# Swapping residues in a nanobody against adenosylcobinamide kinase

The target is adenosylcobinamide kinase from Deferribacter, possibly just one domain of it.

Target sequence: MVTLITGGIKSGKTDFASKLALKYTNRAYLATAEPIDEEMVKRINKHKAERGNLFHTLEEPIDIHKALKNSSVFEVILIDCMTTWLANLFHYKKDIEEYTTYLLQTISSLNFDIIIITNEVGFGVIPLDSMTRKYVDTLGILNQKIAALADKCFLLVAGIPIKIK

Starting nanobody, numbered sequentially along the chain: QVQLQESGGGLVQAGGSLRLSCAASGSKFVLYYAGWYRQAPGKEREFVAAIYWDGGTNYADSVKGRFTISRDNAKNTVYLQMNSLKPEDTAVYYCAVNLGPRGYDFYWGQGTQVTVSS

Computed backbone of the complex, before any changes:
């Protein structure tokens, strides 16, 4: 089963996703954040401490399809998040369409459940910077493709989940 | 290449105890994830217990309170203490391990037979 959870910044997505995952016994958290500076290292370590011994942590900023294929030991994997993963692909100049295809094919073939966290985009202003516009457009399209495969989709608004699929 | 050696299986009476071990050898490693799984004849492999990178543990409902998973990182070994064994615990027990924070690859042992007689 595939569950997509979307919403804005500070919308309660991670708390809701974690609550869903806690219904499973053997759980993994797939972190896509990369420790690129001292501030990011502090954020990553804080997030690890907060989830502590509730999840096994997998760290993969780029090749998340490989991490998923090799993780059938878990009953559920919580992926946090598509926003950071796509930013990593842009930063390292990966082929977006190729990596998106890998992910979508992998998701459709898994024999365990996944919960995917992403950001809702497109309700805000159009960015002035062309690279930021391309990123936002790409994330929006990625979210649509994932939602089409998902069995359940939730929008988080002010900590309240709204089931939209 | 990682080699996993399971041991400690055997025949035991109901109500008895066994301690399984799974030792990882090969290149220098740290056990990042370790889990025990079991498969009875004609059944799917099922989750038994896991120990995570920070020491957290989880157990299947059928074994909670009877089984305890633990590890010794200096020996790269994971243990399953099985108490109050029941005939329903009869299965081949497998360990599965992950050896790094970028854990793409999970390694499985060959299995050890546990037989619980009534």
């Amino acid at each position: 089963m595939v569950t997509l959870i979307t919403g804005g910044i500070k919308s309660g997505k991670t708390d809701f996703a974690s609550k869903l995952a806690l219904k499973y016994t053997n759980r993994a958290y797939l972190a896509t954040a990369e420790p690129i500076d001292e501030e990011m290292v502090k954020r990553i370590n804080k997030h690890k401490a907060e989830r502590g011994n509730l999840f096994h942590t997998l760290e993969e900023p780029i090749d998340i399809h490989k991490a998923l294929k090799n993780s059938s030991v878990f009953e559920v994997i919580l992926i946090d998040c598509m926003t950071t993963w796509l930013a990593n692909l842009f930063h390292y100049k990966k082929d977006i369409e190729e990596y998106t295809t890998y992910l979508l094919q992998t998701i459709s073939s898994l024999n365990f459940d996944i919960i995917i966290i992403t950001n809702e985009v497109g309700f805000g202003v159009i960015p002035l910077d062309s690279m930021t516009r391309k990123y936002v457009d790409t994330l929006g399209i990625l979210n649509q493709k994932i939602a089409a495969l998902a069995d359940k989709c939730f929008l988080l608004v002010a900590g309240i989940p709204i089931k939209i699929k | 290449q990682v080699q996993l050696q399971e041991s400690g299986g055997g025949l035991v009476q109901a109500g008895g105890s066994l301690r399984l071990s799974c030792a990882a050898s090969g290149s220098k490693f740290v056990l990042y994830y370790a889990g025990w799984y079991r498969q009875a004849p004609g059944k799917e492999r099922e989750f038994v217990a896991a120990i995570y990178w920070d020491g957290g543990t989880n157990y299947a409902d059928s074994v909670k309170g009877r089984f305890t998973i633990s590890r010794d990182n200096a020996k790269n070994t994971v243990y399953l203490q099985m108490n109050s064994l029941k005939p329903e615990d009869t299965a081949v027990y497998y360990c599965a391990v992950n050896l790094g924070p970028r854990g793409y690859d999970f390694y499985w042992g060959q299995g050890t037979q546990v037989t619980v007689s009534s």

Every structure and every effect on binding here comes from computation, not from an experiment.

## Step 1: D105N

It would seem that D105N leaves predicted affinity for the target lower. The binder's D105, in CDR3, only grazes N70 on a target helix, and asparagine does the same. The swap removes a negative charge while keeping the shape, but the contacts don't explain the loss. The starting design remains the parent sequence.

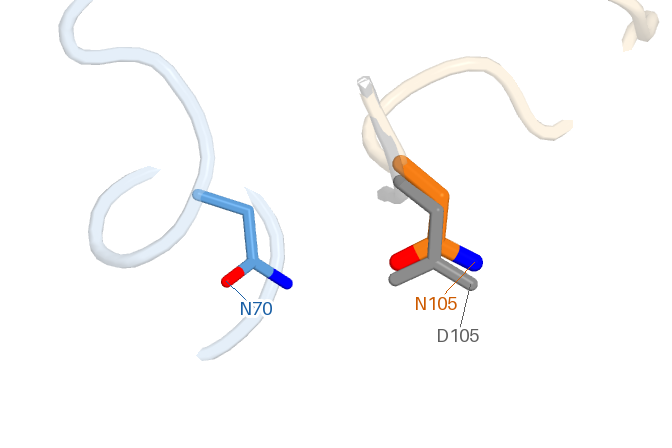
D105N beside target N70, with the old side chain in gray, the new one in orange and the target's residues in blue. Only one of the repeated predictions is pictured each time, with dashes for its possible hydrogen bonds; some don't hold up in repeat predictions, and the text doesn't count them.

## Step 2: Y33M

Relative to the parent sequence, Y33M makes the nanobody a much poorer binder in the prediction. Y33, in CDR1, hydrogen bonds to target N26 and rests against target H56 and F74. With methionine, no reliable pose emerges. Methionine is hydrophobic but has neither the flat ring nor the hydroxyl, so it probably cannot do both jobs. Y33 stays.

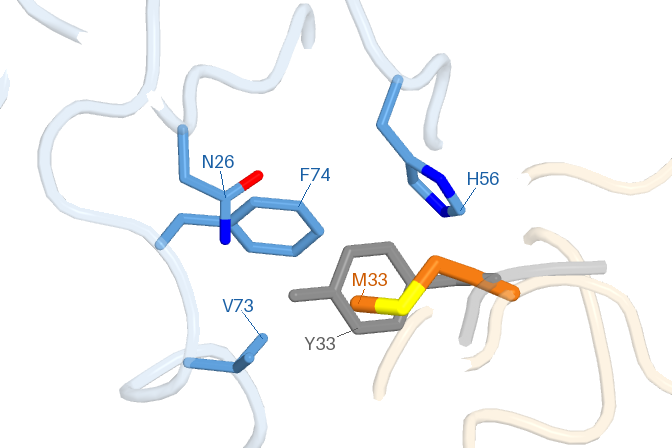
Y33M with target N26, H56, V73 and F74.

## Step 3: D54Q and G103D

The binder is changed by D54Q and G103D, and predicted binding is enhanced. In CDR2, D54 sits against target N53 and hydrogen bonds to its backbone. The longer, neutral Q54 lies against neighboring G52 on the same target helix instead. Position 103, in CDR3, makes no lasting contact as glycine or aspartate.

Elsewhere, the binder's G56 picks up a backbone hydrogen bond to target N53, its Y52 reaches target L54, and its R102 forms a salt bridge with target E59, although its F106 loses contact with target N70. Both loops may be settling into a better fit, but neither swap can take the credit alone. Both go into the new parent sequence.

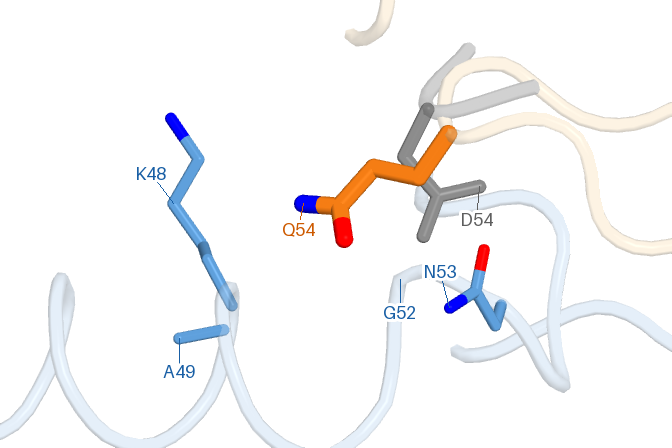
D54Q with target K48, A49, G52 and N53.

## Step 4: R102F

R102F appears to lower the modelled affinity. R102, in CDR3, lies along E59 on a target strand and pairs with its negative charge. F102 holds no steady contact with the target. An aromatic ring cannot replace a salt bridge, which is the likely cost, and the swap is dropped.

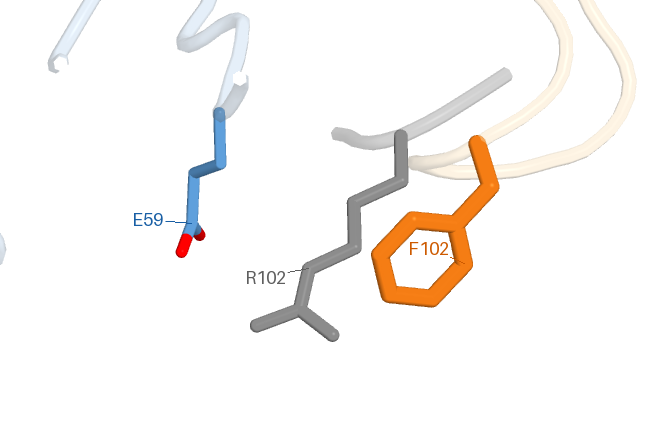
R102F beside target E59.

## Step 5: R102F and D103G

Compared with the parent sequence, R102F with D103G gives a poorer predicted binder. F102 loses the salt bridge and only brushes target E59, while position 103, back to glycine, still makes no lasting contact. The binder's P101 also loses its packing and backbone hydrogen bond with E59, and its Y32 loses a hydrogen bond to the backbone of target T57. The extra flexibility of glycine evidently does not rescue F102, and neither swap is kept.

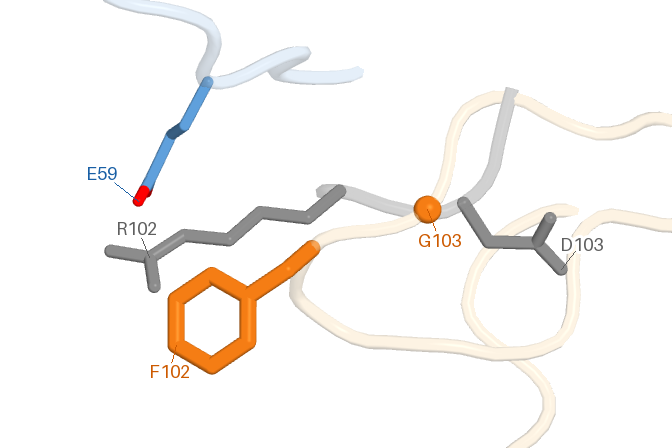
R102F and D103G near target E59.

## Step 6: G56S

The swap is G56S, and what follows for computed binding is impairment. G56, in CDR2, hydrogen bonds to target N53 through its backbone. Serine bonds to the backbone of N53 and packs against that residue too, but the binder's Y52 loses target L54 and its Q54 loses target G52. Even a small side chain here may nudge the rest of the loop out of place. G56 stays.

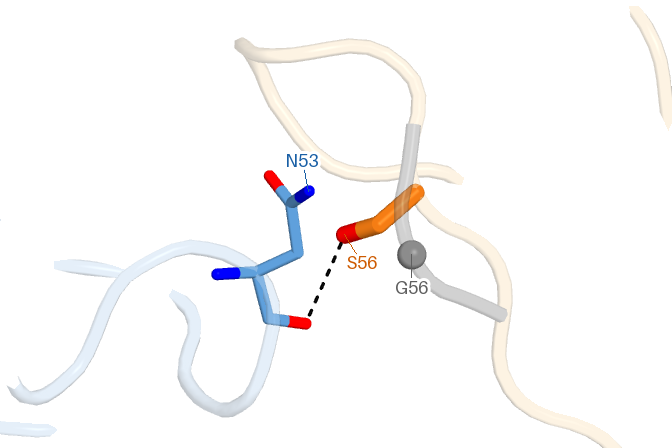
G56S beside target N53.

## Step 7: Y52N and R102F

It would seem that Y52N with R102F leaves predicted affinity far lower. The binder's Y52, in CDR2, hydrogen bonds to target N26 and covers target L54, F55 and H56, while R102 supplies the salt bridge. The variant has no dependable pose. R102F alone does less damage on this parent sequence, so asparagine probably adds to the loss, at least in this combination. Both swaps are discarded.

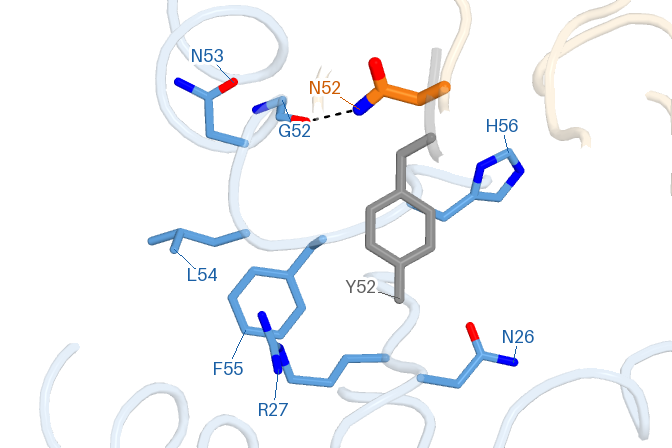
Y52N with target N26, L54, F55, H56 and their neighbors.

## Step 8: Y52T

Relative to the parent sequence, Y52T makes the nanobody a better binder in the model. Threonine gives up the tyrosine's contacts with target N26, L54 and F55, keeps the packing against target H56, and hydrogen bonds to the backbone of target G52. The binder's Y33 now reaches target V73 and its F106 reaches target S71, while its N58 loses a hydrogen bond to the backbone of target T25.

A compact side chain may let the binder sit more snugly. Given the asparagine variant, small size may not be enough, and threonine's branched shape, with a methyl beside a hydroxyl, could be what suits this spot. T52 joins the parent sequence.

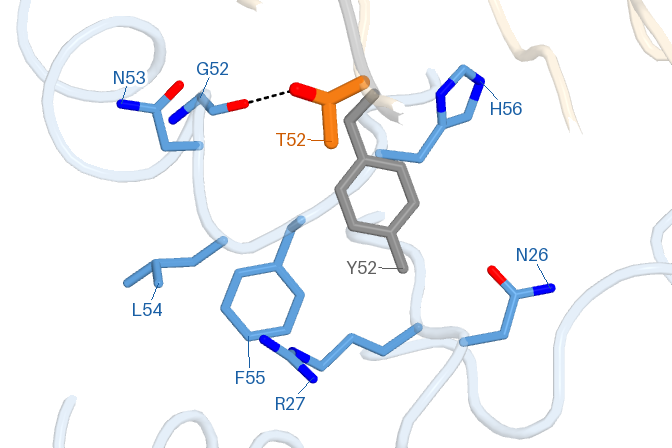
Y52T with target N26, G52, L54, F55, H56 and their neighbors.

## Step 9: R102F and Y104F

The binder takes R102F and Y104F, and predicted binding is badly impaired. F102 lies against target E59 without the salt bridge. Y104, also in CDR3, hydrogen bonds to target E60 and the backbone of E59, and packs against E60 and target A67. F104 keeps that packing and adds target L58, but loses the hydrogen bonds. This step alone cannot divide the blame, and neither swap is carried forward.

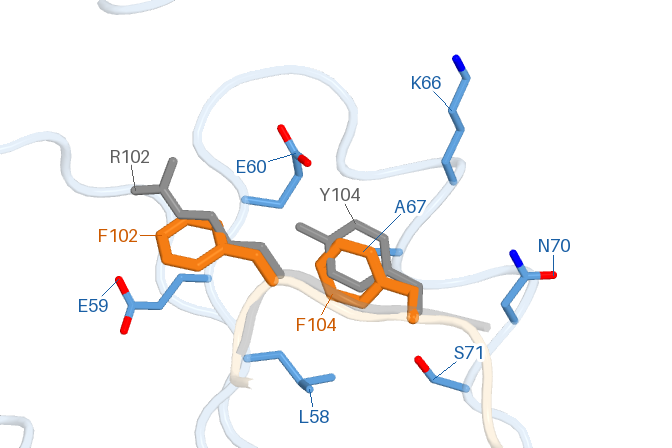
Y104F and R102F with target L58, E59, E60, A67 and nearby residues.

## Step 10: R102F

On the parent sequence that now carries T52, R102F seems to leave computed affinity far lower. The ring does rest against target E59, but the charge pairing is gone, so simply touching the glutamate appears insufficient. This swap could account for the previous step's large loss by itself. R102 stays.

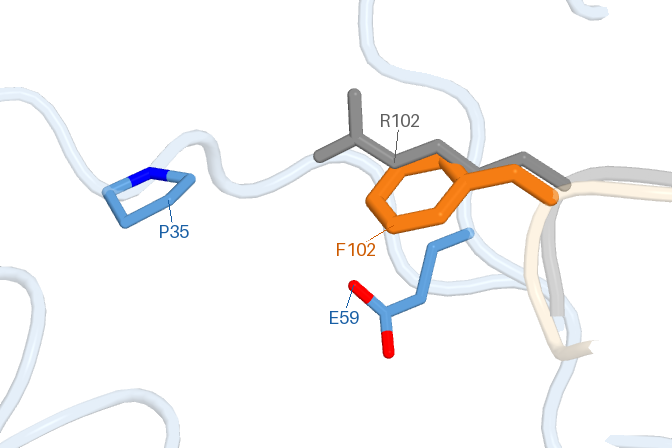
R102F with target P35 and E59.

## Step 11: Q54D and R102F

Against the parent sequence, Q54D with R102F yields a much poorer predicted binder. Restoring aspartate replaces the glutamine that lies against target G52, the salt bridge to target E59 is removed again, and no trustworthy pose results. Since R102F alone is already very costly, this says little about position 54. Both swaps are dropped.

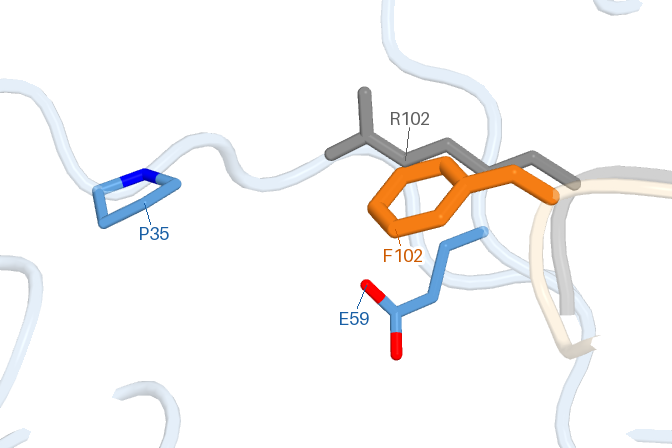
R102F with target P35 and E59.

## Step 12: P101E

The binder is changed by P101E, and modelled binding suffers heavily. P101, in CDR3, packs against target E59, and their backbones share a hydrogen bond. With glutamate, the binder cannot be placed with confidence. Proline's rigidity probably holds the loop in shape for that bond, and a negative charge beside E59 may make matters worse. P101 stays.

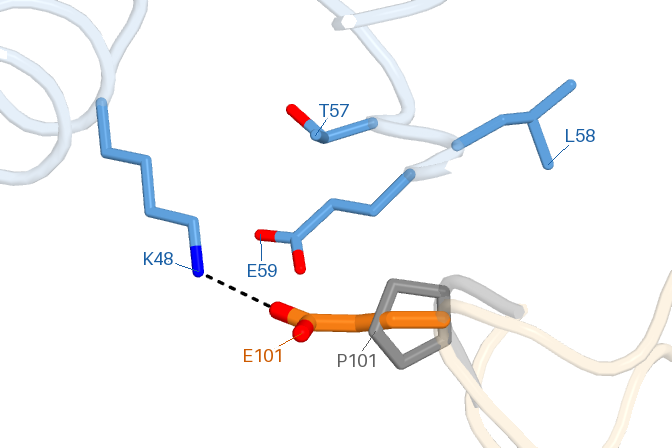
P101E with target K48, T57, L58 and E59.

## Step 13: Y104F

It would seem that Y104F leaves predicted affinity about where it was. Removing the hydroxyl costs the hydrogen bonds to target E60 and the backbone of E59, but the ring still lies against target E60 and A67 and gains L58. Either those bonds are worth little or the added hydrophobic contact offsets them. This also points to R102F as the main problem in step 9. The parent sequence keeps Y104.

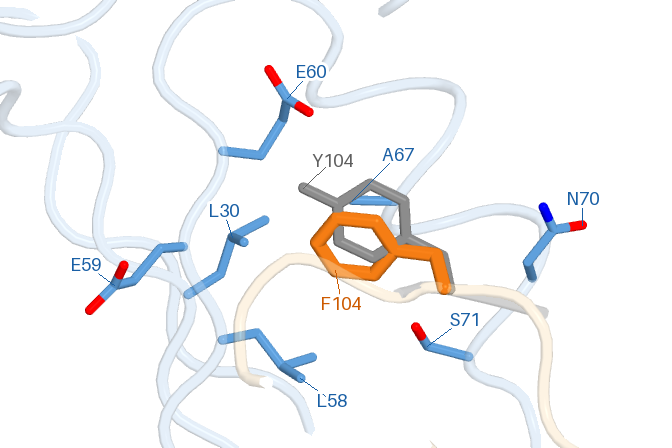
Y104F with target L58, E59, E60, A67 and nearby residues.

## Step 14: V30G and R102F

Relative to the parent sequence, V30G with R102F makes a far poorer binder in the calculation. Position 30, in CDR1, has no steady hold on the target as valine or glycine. F102 again meets target E59 with no salt bridge. The result resembles R102F alone, so V30G has no effect that can be separated out. Neither is kept.

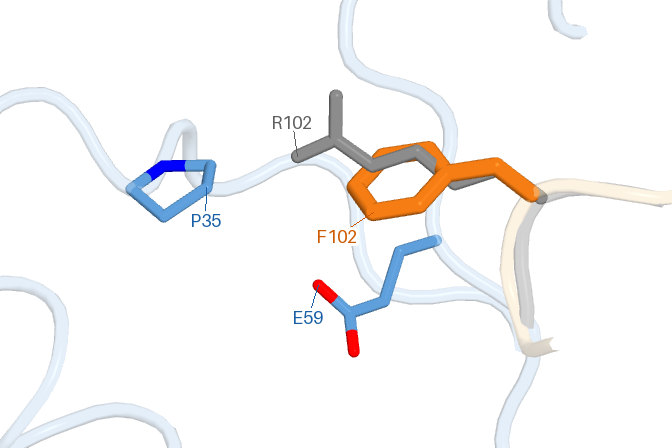
R102F with target P35 and E59.

## Step 15: G56Q

With G56Q, what follows for predicted binding is impairment. In this parent sequence, the binder's G56 only skims target N53. Glutamine packs against N53 and hydrogen bonds to the backbones of target N53 and L54, yet the binder's Q54 loses target G52, just as it does with serine. New contacts at position 56 seem to come at the expense of the loop's overall fit, so glycine stays.

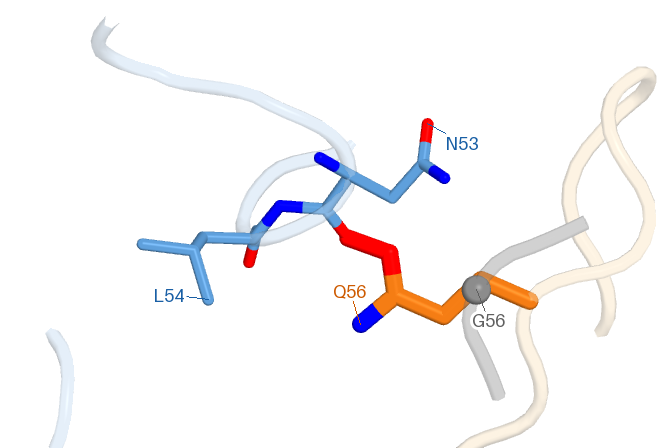
G56Q with target N53 and L54.

## Step 16: Y59S

Y59S appears to leave the modelled affinity essentially unchanged. The binder's Y59, in CDR2, makes only glancing contact with T25 in a target loop, as does serine. Losing a whole ring to so little effect suggests that this position is peripheral. The parent sequence is unchanged.

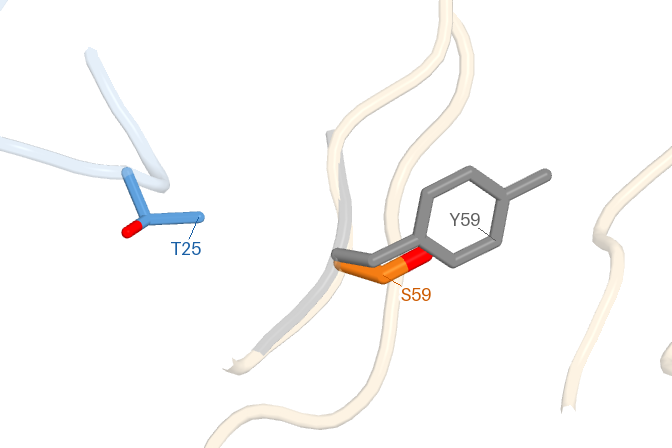
Y59S beside target T25.

## Step 17: Y33Q and R102T

Compared with the parent sequence, Y33Q with R102T gives a much poorer predicted binder, and no reliable pose. Glutamine can hydrogen bond, but has no ring to lay against target H56, V73 and F74 as Y33 does. Threonine is short and neutral, so it cannot form R102's salt bridge to target E59. Either loss could be responsible, and both swaps are discarded.

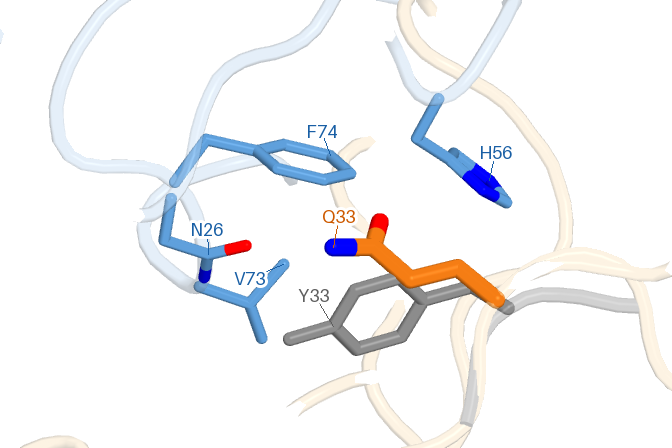
Y33Q, with the variant laid onto the parent sequence's pose, beside target N26, H56, V73 and F74.

## Step 18: P101R and Y104G

The binder is changed by P101R and Y104G, and computed binding is severely impaired, with no convincing pose. Arginine replaces the rigid proline that sits against target E59, and glycine removes the ring that covers target E60 and A67. Both swaps plausibly loosen CDR3. A positive charge near the target's glutamates does not save this pair, though the individual effects are unknown. Neither is kept.

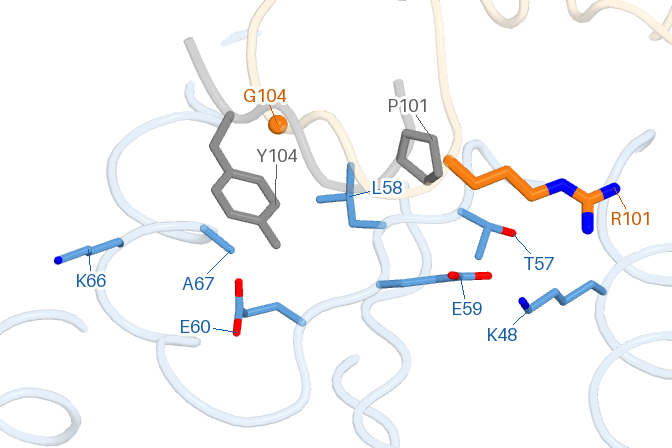
Y104G and P101R with target L58, E59, E60, A67 and nearby residues.

## The final design and what the predictions favor

The best design is the one from step 8, carrying Y52T, D54Q and G103D. It is predicted to bind far better than the start, with moderate confidence in the modelled interface.

Final sequence: QVQLQESGGGLVQAGGSLRLSCAASGSKFVLYYAGWYRQAPGKEREFVAAITWQGGTNYADSVKGRFTISRDNAKNTVYLQMNSLKPEDTAVYYCAVNLGPRDYDFYWGQGTQVTVSS

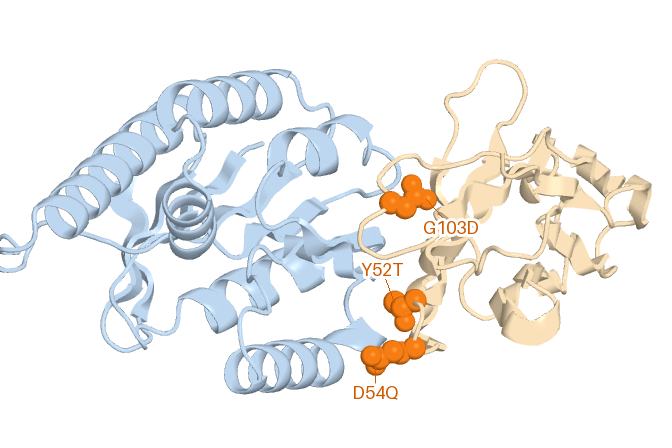
The final complex, with the target in pale blue, the binder in pale orange and the side chains that differ from the start as orange spheres.

Along the target strand bearing E59 and E60, the predictions favor proline at binder position 101 for the backbone pairing, positively charged arginine at 102 for the salt bridge, and an aromatic ring at 104, where the hydroxyl is optional.

At target N26, H56, V73 and F74, they favor the binder's Y33, which combines a ring with a hydrogen bonding group. The binder's Y37, F47, F106 and W108 add aromatic contacts around target T25, N26, V73 and F74, though none is tested by a swap.

Near target G52 and N53, the predictions favor a compact threonine at binder position 52 and glycine at 56. Q54 and D103 are supported only as a pair. Binder position 59 tolerates serine, while D105 is preferred over asparagine for reasons the contacts don't reveal.

The swaps to avoid, by these predictions, are those that remove the binder's charge at 102, its ring at 33 or its proline at 101, and those that add a side chain at 56, even when it makes new contacts of its own.